Engineer: The target is a Nudix hydrolase domain-containing protein from the Parcubacteria group.
Target sequence: MTVKGLCVRGGKVLLAHDYTGRSDTDPSPEWELPGGGLDFGEGFADALRREIQEEMGLEVAWIREKPTYVWTTKHGSGKGMEWYWVCSVLFQFEVTNLDFRPSEECGEIKFFSKEELQAIFDDLGSQVKPLAHRFNPSDFI
Starting minibinder: MTLKEFKEALANGNYDVIDYLLDNYSLEELKKFLSKNGLVDLEQVEDKEDIKQFIGSAISAYLRLKKEDIDTEIVDEFFSIIVEKFFEKQ

Modelled complex:
Amino acid sequence: MTVKGLCVRGGKVLLAHDYTGRSDTDPSPEWELPGGGLDFGEGFADALRREIQEEMGLEVAWIREKPTYVWTTKHGSGKGMEWYWVCSVLFQFEVTNLDFRPSEECGEIKFFSKEELQAIFDDLGSQVKPLAHRFNPSDFI
Amino acid sequence: MTLKEFKEALANGNYDVIDYLLDNYSLEELKKFLSKNGLVDLEQVEDKEDIKQFIGSAISAYLRLKKEDIDTEIVDEFFSIIVEKFFEKQ
């Protein structure tokens, strides 16, 4: 199970460009939602704040109290033949500013419309692909 | 069985309704009625074990949301479909 964040501006959703999954033989950069796994004893909000700070150096202003989306996707490392199902629980969040600090997991951030997500569908991480079909700006506060 | 009773059964580790669905519906039928809520990318589903893993993931999300005292409504529609299809085969 993972927690993912949805930061929405002007009808567009924030994605992070992740290079850490690239291999010597198949370096395919993917766009991901900020977030990740929950640490032991960690709640969704604490995990999401931690992941956003670690990946982007951003300070969270607030996290919505209930998830906006929940979905399950088939995920693989790309280095092995093993695939597994991952449930993502997605919460809307806002940051105090967008003074982004690159990390090993994130070299770039960008906002995408639904149409833009569909145009780059093959470049979306497996856990993000449902967003291209599900993203609706009216689902956000 | 009500949605409430089903959710209580899940909280107690009772998956008999899920096992019944897997035994009594074809893969095509399972994909058709489970596609109604957008919780899954059914194009990636190849067999009933995948359906079982998908349902198991939704149960895990429910139990975790409940544990954190977060509103579970987002998964209730999916579970209502399961309960409905269980009664159709009774």
């Amino acid at each position: 199970m993972t927690v993912k964040g949805l930061c929405v501006r002007g009808g567009k959703v924030l994605l992070a460009h992740d290079y850490t999954g690239r291999s010597d033989t198949d370096p395919s950069p993917e766009w991901e939602l900020p977030g990740g796994g929950l640490d032991f004893g960690e709640g969704f909000a604490d995990a999401l704040r931690r992941e956003i700070q670690e990946e982007m150096g951003l300070e969270v202003a607030w996290i919505r109290e209930k998830p906006t989306y929940v979905w399950t996707t088939k995920h693989g490392s790309g280095k092995g033949m093993e695939w597994y199902w991952v449930c993502s629980v997605l919460f809307q969040f806002e940051v105090t500013n967008l003074d982004f600090r690159p990390s090993e997991e994130c070299g770039e951030i960008k906002f995408f419309s639904k149409e833009e997500l569909q145009a780059i569908f093959d470049d979306l991480g497996s856990q993000v692909k449902p967003l291209a079909h599900r993203f609706n700006p009216s689902d956000f506060i | 069985m009500t949605l409430k009773e089903f959710k209580e059964a899940l909280a107690n580790g009772n998956y008999d309704v899920i096992d019944y669905l897997l035994d009594n519906y074809s893969l095509e039928e399972l994909k058709k009625f489970l596609s109604k809520n957008g919780l899954v990318d059914l194009e990636q589903v190849e067999d009933k074990e995948d359906i079982k893993q998908f349902i198991g993931s939704a149960i895990s999300a429910y139990l975790r949301l409940k544990k954190e005292d977060i509103d579970t409504e987002i998964v209730d529609e999916f579970f209502s479909i399961i309960v409905e299809k269980f009664f159709e085969k009774q």

Analyst: All structures and binding outcomes here are computed, not measured.

Engineer: Tell me whether L39Q with I74D leaves binding better or worse than in the starting design.

Analyst: Far worse, by prediction. The binder's loop residue Leu39 rests on target Val70 and pairs backbones with Thr72; glutamine instead hydrogen-bonds to Val70's backbone. The binder's helical Ile74 lies against target Pro67, Tyr69 and Val70, while aspartate finds no stable contact. Placing a charge by that nonpolar patch is plausibly costly, but either substitution could be responsible.

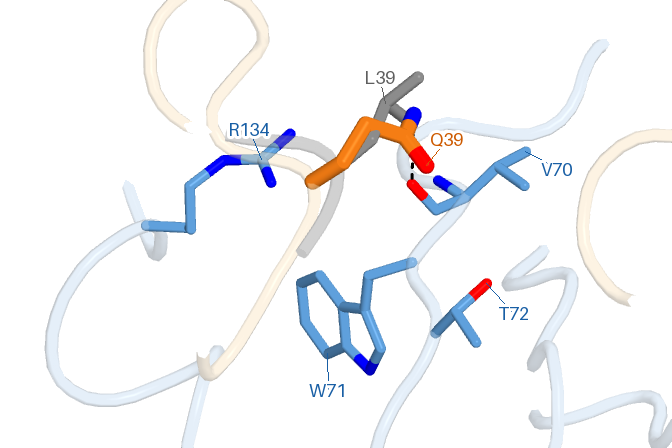
L39Q beside target Val70, Trp71, Thr72 and Arg134, with the old side chain gray, the new one orange and target residues blue. Dashes in these pictures mark polar contacts in a single prediction; a bond that most other predictions lack is treated as absent in the text.

Engineer: Do V40I and S60T together make it bind better?

Analyst: No, predicted binding stays about the same. The binder's loop residue Val40 only grazes target Thr72 and Trp85, and isoleucine makes no lasting contact. At helical position 60, threonine's extra methyl group turns a glancing touch on target Met1 into packing, with no net benefit for the pair.

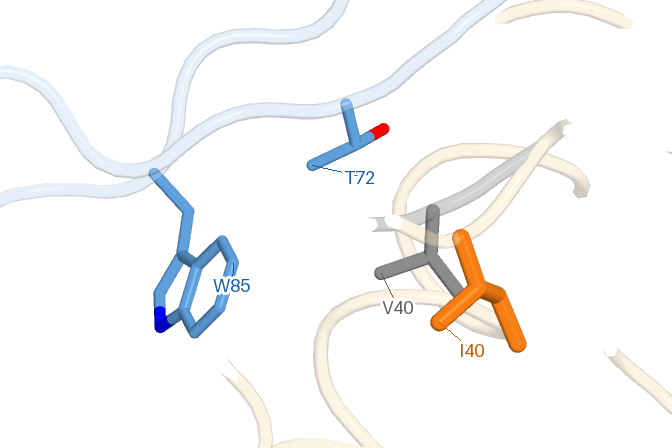
V40I near target Thr72 and Trp85.

Engineer: Should the L39M mutant bind worse than the working design?

Analyst: No, it should bind about equally in the model. Methionine, another flexible nonpolar residue, keeps leucine's packing on target Val70 and the backbone hydrogen bond to Thr72. The starting sequence remains the working design.

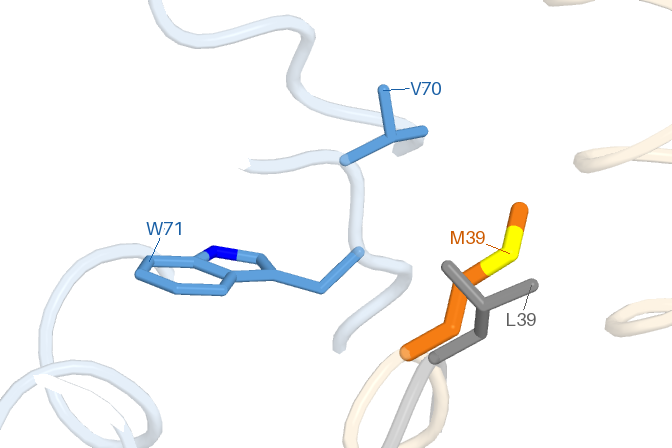
L39M beside target Val70 and Trp71.

Engineer: Briefly: L65F with E68K, and binding?

Analyst: Greatly impaired, in the prediction. In the working design, helical Leu65 sits against target Phe44 and Pro67, while the binder's Glu68 touches Gly43 and Phe44 and hydrogen-bonds to Phe44's backbone. The mutant cannot be placed reliably, so its contacts are unknown. A bulky ring might crowd the site, or the charge reversal might break that hydrogen bond.

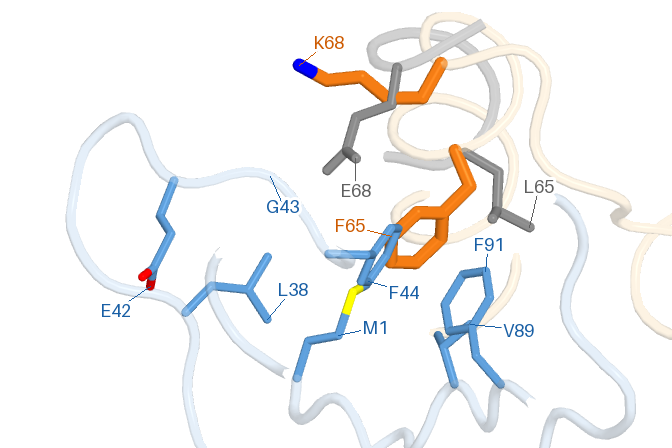
L65F and E68K laid onto the earlier design's pose, near target Glu42, Gly43, Phe44, Val89 and Phe91.

Engineer: Say whether A58H hurts or helps.

Analyst: It helps predicted binding. Ala58, on the binder's main contact helix, has no steady partner, whereas histidine reaches target Trp71. The larger ring probably fills unused space beside the target's strand. A58H joins the working design.

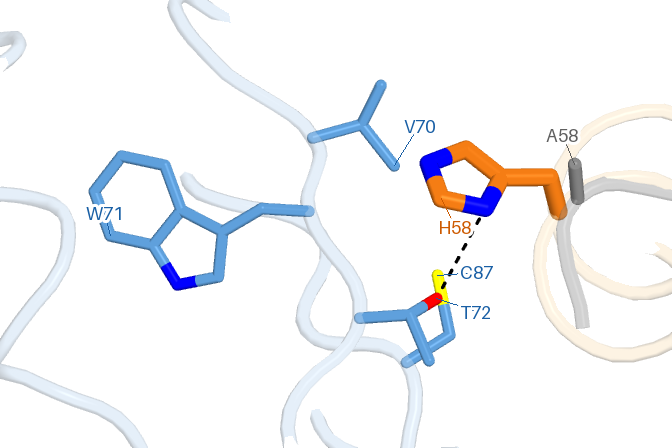
A58H beside target Val70, Trp71, Thr72 and Cys87.

Engineer: Is binding better or worse with V45G and I74V?

Analyst: Worse, as modelled. Glycine removes the binder loop's Val45 contact with target Trp85. Valine at 74 still meets target Pro67, Tyr69 and Val70, but loses isoleucine's reach to Thr68. Both substitutions trim nonpolar surface, which may explain the decline, though their shares cannot be separated.

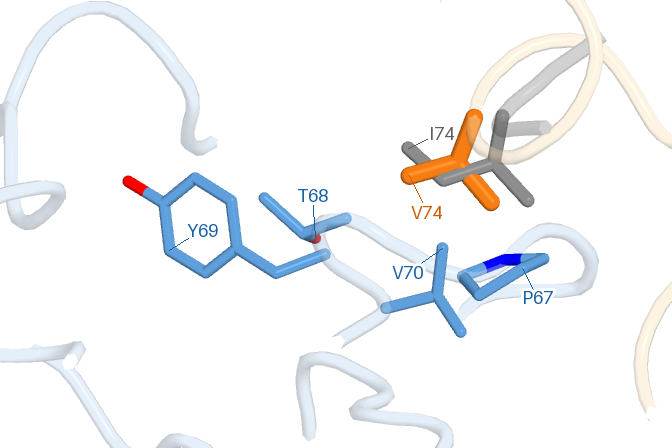
I74V against target Pro67, Thr68, Tyr69 and Val70.

Engineer: Does F79Y with F86Y improve binding?

Analyst: No, the mutant is predicted to bind worse. Neither position in the binder's last helix holds a contact with the target, before or after. The binder's Ser57 does leave target Thr72, so the added hydroxyls may act indirectly through the binder's own packing. The contacts leave the cause unclear.

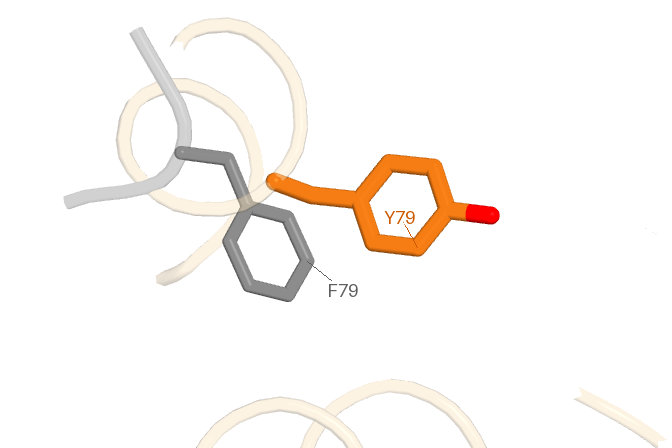
F79Y, with no target residue close enough to be drawn.

Engineer: Should we expect L39Y to weaken binding?

Analyst: No, the prediction is about level. In the working design with His58, the binder's Leu39 only brushes target Arg134. Tyrosine's larger ring lies against both Arg134 and Trp71, but the binder's His58 loses Trp71, so the gain and loss may cancel.

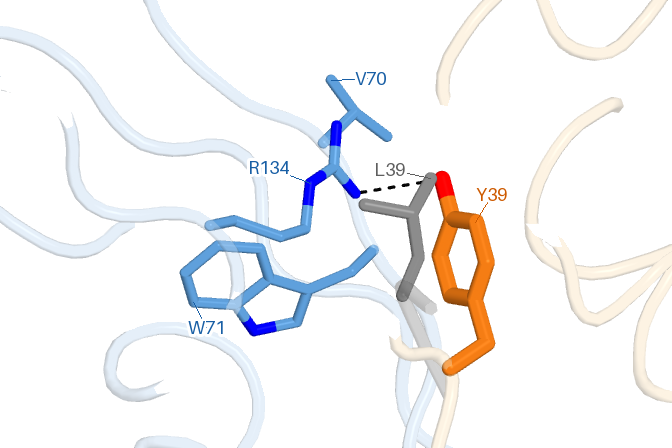
L39Y near target Val70, Trp71 and Arg134.

Engineer: What does R64Q do to binding?

Analyst: It sharply impairs modelled binding. The binder's helical Arg64 lies along target Met1 and Phe44 and hydrogen-bonds to Glu42's backbone. The shorter, neutral glutamine keeps that packing and adds target Leu38, but loses the hydrogen bond. Elsewhere, the binder's His58 leaves Trp71, its Ser57 shifts from Thr72 toward Cys87, and its Glu73 loses a salt bridge to Lys66. The cost may lie in this wider rearrangement.

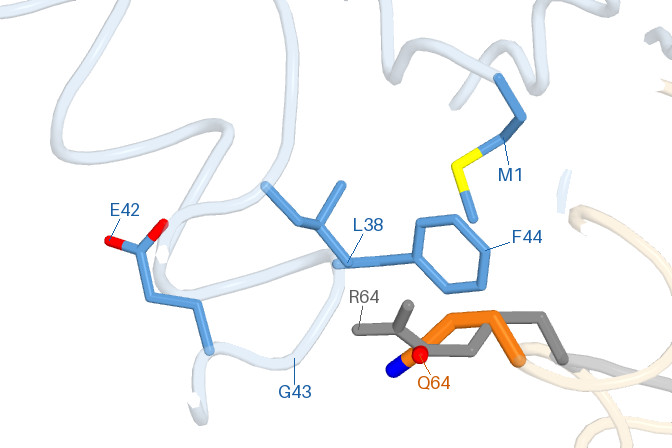
R64Q among target Met1, Leu38, Glu42, Gly43 and Phe44.

Engineer: Does I70L hurt or help?

Analyst: It hurts, according to the prediction. From a binder loop, Ile70 contacts target Phe44, Lys66 and Phe91. Leucine keeps Phe91 but trades the others for Glu65, and the binder's His58 slips off Trp71. The two side chains are equal in size, so isoleucine's branching close to the backbone probably fits this aromatic patch better.

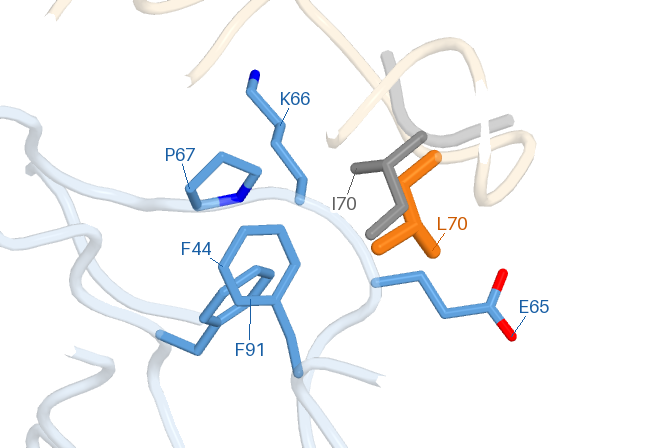
I70L near target Phe44, Glu65, Lys66, Pro67 and Phe91.

Engineer: Tell me whether F54S with R64Q comes out better or worse than the working design.

Analyst: Neither; computed binding looks about equal. Serine gives up most of helical Phe54's packing on target Thr72 and Trp85, and Gln64 again lacks the bond to target Glu42. However, the binder's Leu39 and Asp41 now form backbone hydrogen bonds with Thr72. Since R64Q alone fares so poorly, F54S appears to compensate, perhaps by letting that loop settle against the target's strand.

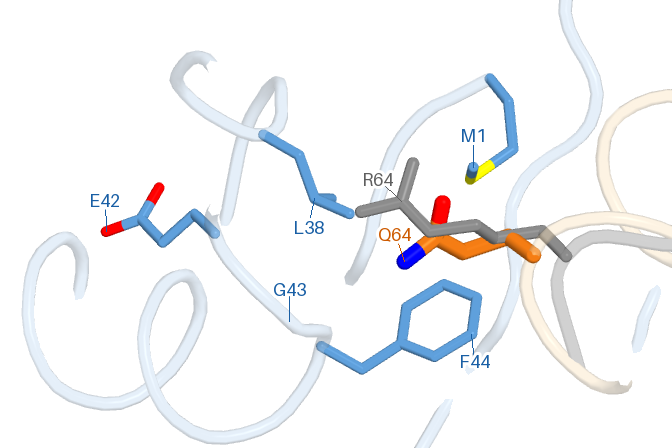
R64Q in the double mutant, among target Met1, Leu38, Glu42, Gly43 and Phe44.

Engineer: Does G38T make it bind better?

Analyst: No, predicted binding hardly moves. The binder's loop residue Gly38 has no steady contact in the working design, while threonine touches target Arg134 and hydrogen-bonds to it through the backbone. The binder's Leu39 and Asp41 also pick up target Tyr69 and Pro130, respectively. The contacts do not explain why this brings no gain.

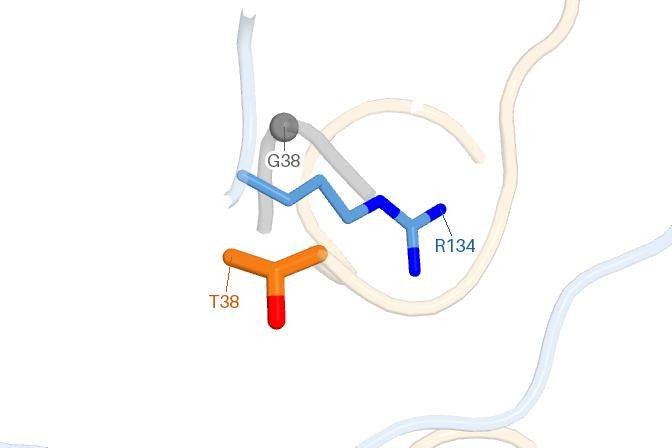
G38T near target Arg134, with the old binder laid onto the new pose.

Engineer: Should L39M with Q53W bind worse than the working design?

Analyst: No, about the same in the model. Methionine skims target Arg134 as leucine does. Tryptophan at helical position 53 rests on target Trp85 as glutamine does, so the large ring finds no new partner. The binder's His58 loses target Trp71 without an evident penalty.

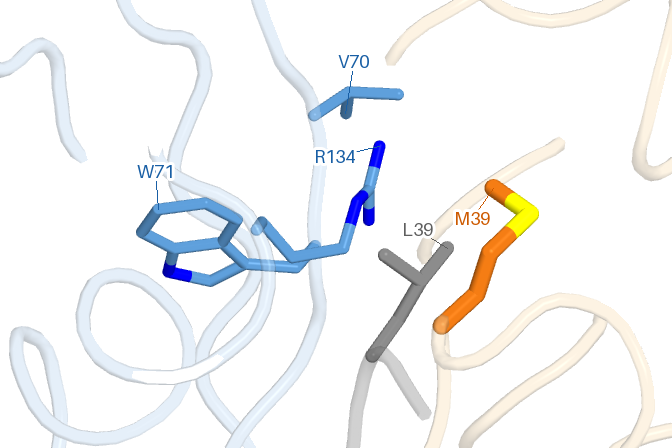
L39M near target Val70, Trp71 and Arg134.

Engineer: Briefly: L65Q and binding?

Analyst: Predicted binding falls steeply. Glutamine keeps Leu65's contact with target Phe44 but loses Pro67, and the binder's Ile74 comes off Pro67 too. A polar amide is probably a poor substitute for leucine in this nonpolar cluster.

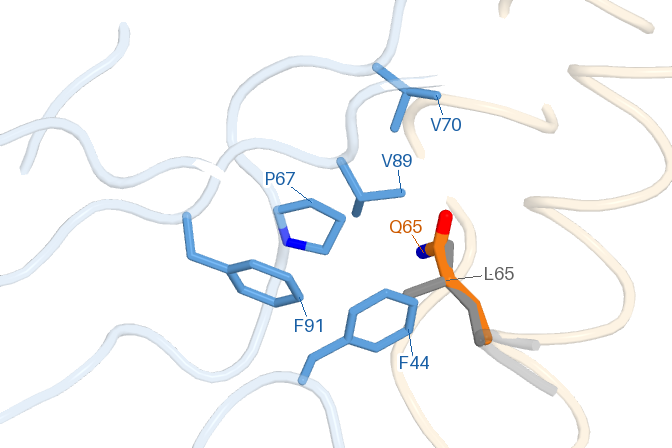
L65Q among target Phe44, Pro67, Val70, Val89 and Phe91.

Engineer: Say whether H58N hurts or helps.

Analyst: It hurts badly, by prediction. Asparagine exchanges histidine's packing on target Trp71 for a hydrogen bond to Thr72, while the binder's Ser57 loses Thr72 and its Ile74 loses Thr68. With alanine also trailing histidine, the ring's size and shape seem to matter. Trp71 alone cannot be the explanation, because other mutants lose that contact and stay level.

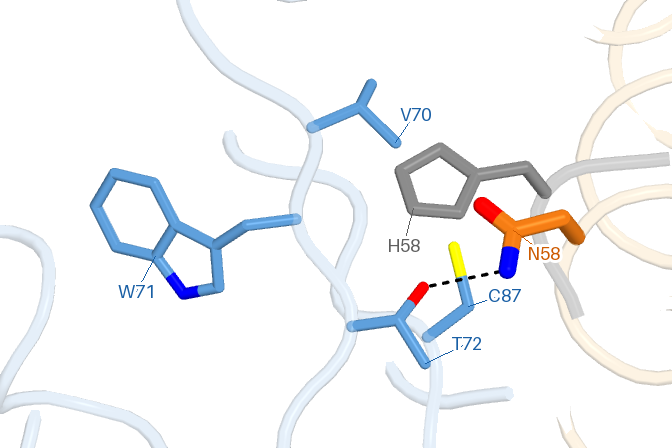
H58N beside target Val70, Trp71, Thr72 and Cys87.

Engineer: Does S57Y leave binding better or worse?

Analyst: Worse, as computed. The binder's helical Ser57 touches target Thr72, and tyrosine extends to Trp85 and Cys87 as well. But the binder's Asp50 loses its hydrogen bond to Trp85, suggesting that the bulky ring disturbs the neighbouring fit.

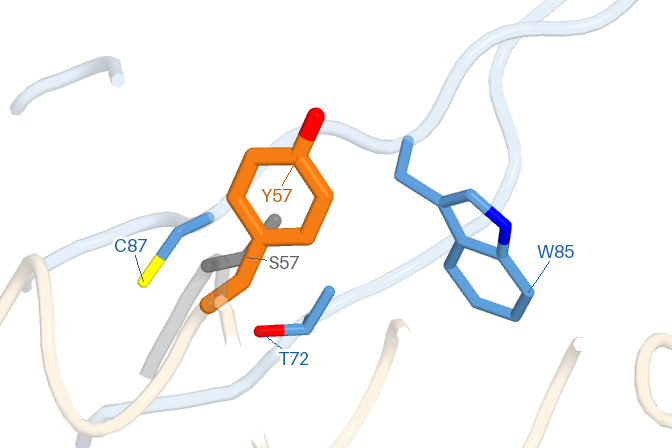
S57Y against target Thr72, Trp85 and Cys87.

Engineer: Do Q44D and F87Q together improve binding?

Analyst: Yes, predicted binding goes up, and both are kept. The binder's loop residue Gln44 merely rests on target Lys74, whereas the negatively charged aspartate forms a salt bridge with it. Position 87, in the binder's last helix, has no stable target contact either way. Around target Trp85, the binder's Leu42 moves in, Gln53 drops away, and Asp50 switches to a backbone hydrogen bond while packing on Trp83. The salt bridge is a plausible cause, but neither substitution appears alone.

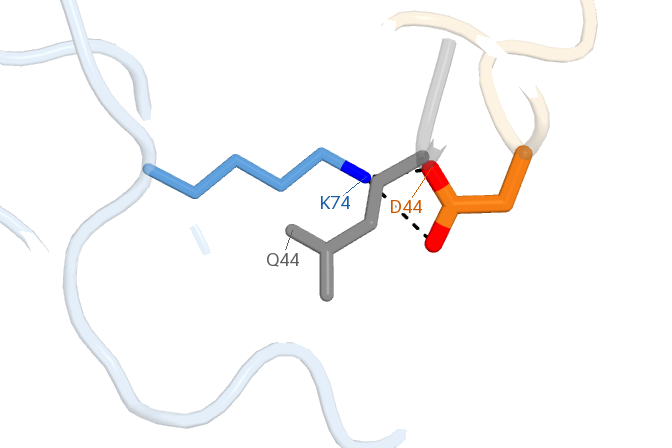
Q44D beside target Lys74.

Engineer: Which design is best overall?

Analyst: The one carrying Q44D, A58H and F87Q. It is predicted to bind far better than the start, with a confidently modelled interface.
Final sequence: MTLKEFKEALANGNYDVIDYLLDNYSLEELKKFLSKNGLVDLEDVEDKEDIKQFIGSHISAYLRLKKEDIDTEIVDEFFSIIVEKFQEKQ

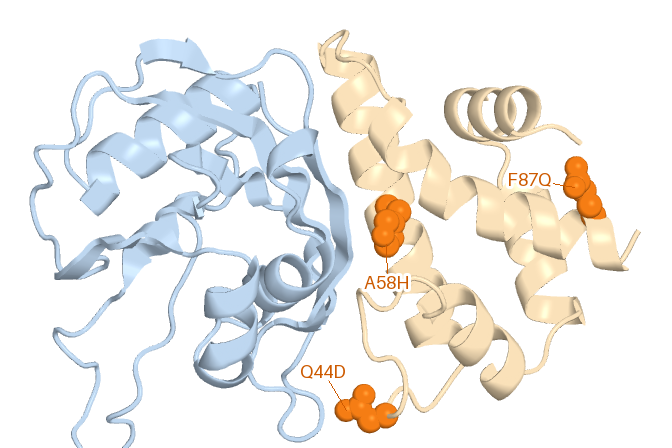
The whole final complex, with the target pale blue, the binder pale orange and side chains that differ from the start as orange spheres.

Engineer: What does this target want from a binder?

Analyst: The predictions favor well-fitted nonpolar side chains on the patch formed by target Phe44, Pro67 through Val70, and Phe91. On the binder, that means leucine at 65 and isoleucine at 70 and probably 74. Beside them, the binder's Arg64 and Glu68 hydrogen-bond to the backbone of target Glu42 and Phe44, respectively, although the need for arginine depends on the surrounding design.

Along the target's strand, they favor histidine at binder position 58, which packs on and hydrogen-bonds to Thr72 in the final complex, with a small serine at 57. Target Trp85 is covered by the binder's Val40, Leu42, Val45 and Phe54, and an acidic residue at binder position 44 appears to suit target Lys74. Binder position 39 tolerates leucine, methionine or tyrosine.

The predictions argue against polar residues in the nonpolar cluster, bulk at 57, asparagine at 58, and the paired tyrosines at 79 and 86 away from the interface. Extra contacts alone are a poor guide, since several mutants gain them with no rise in predicted binding.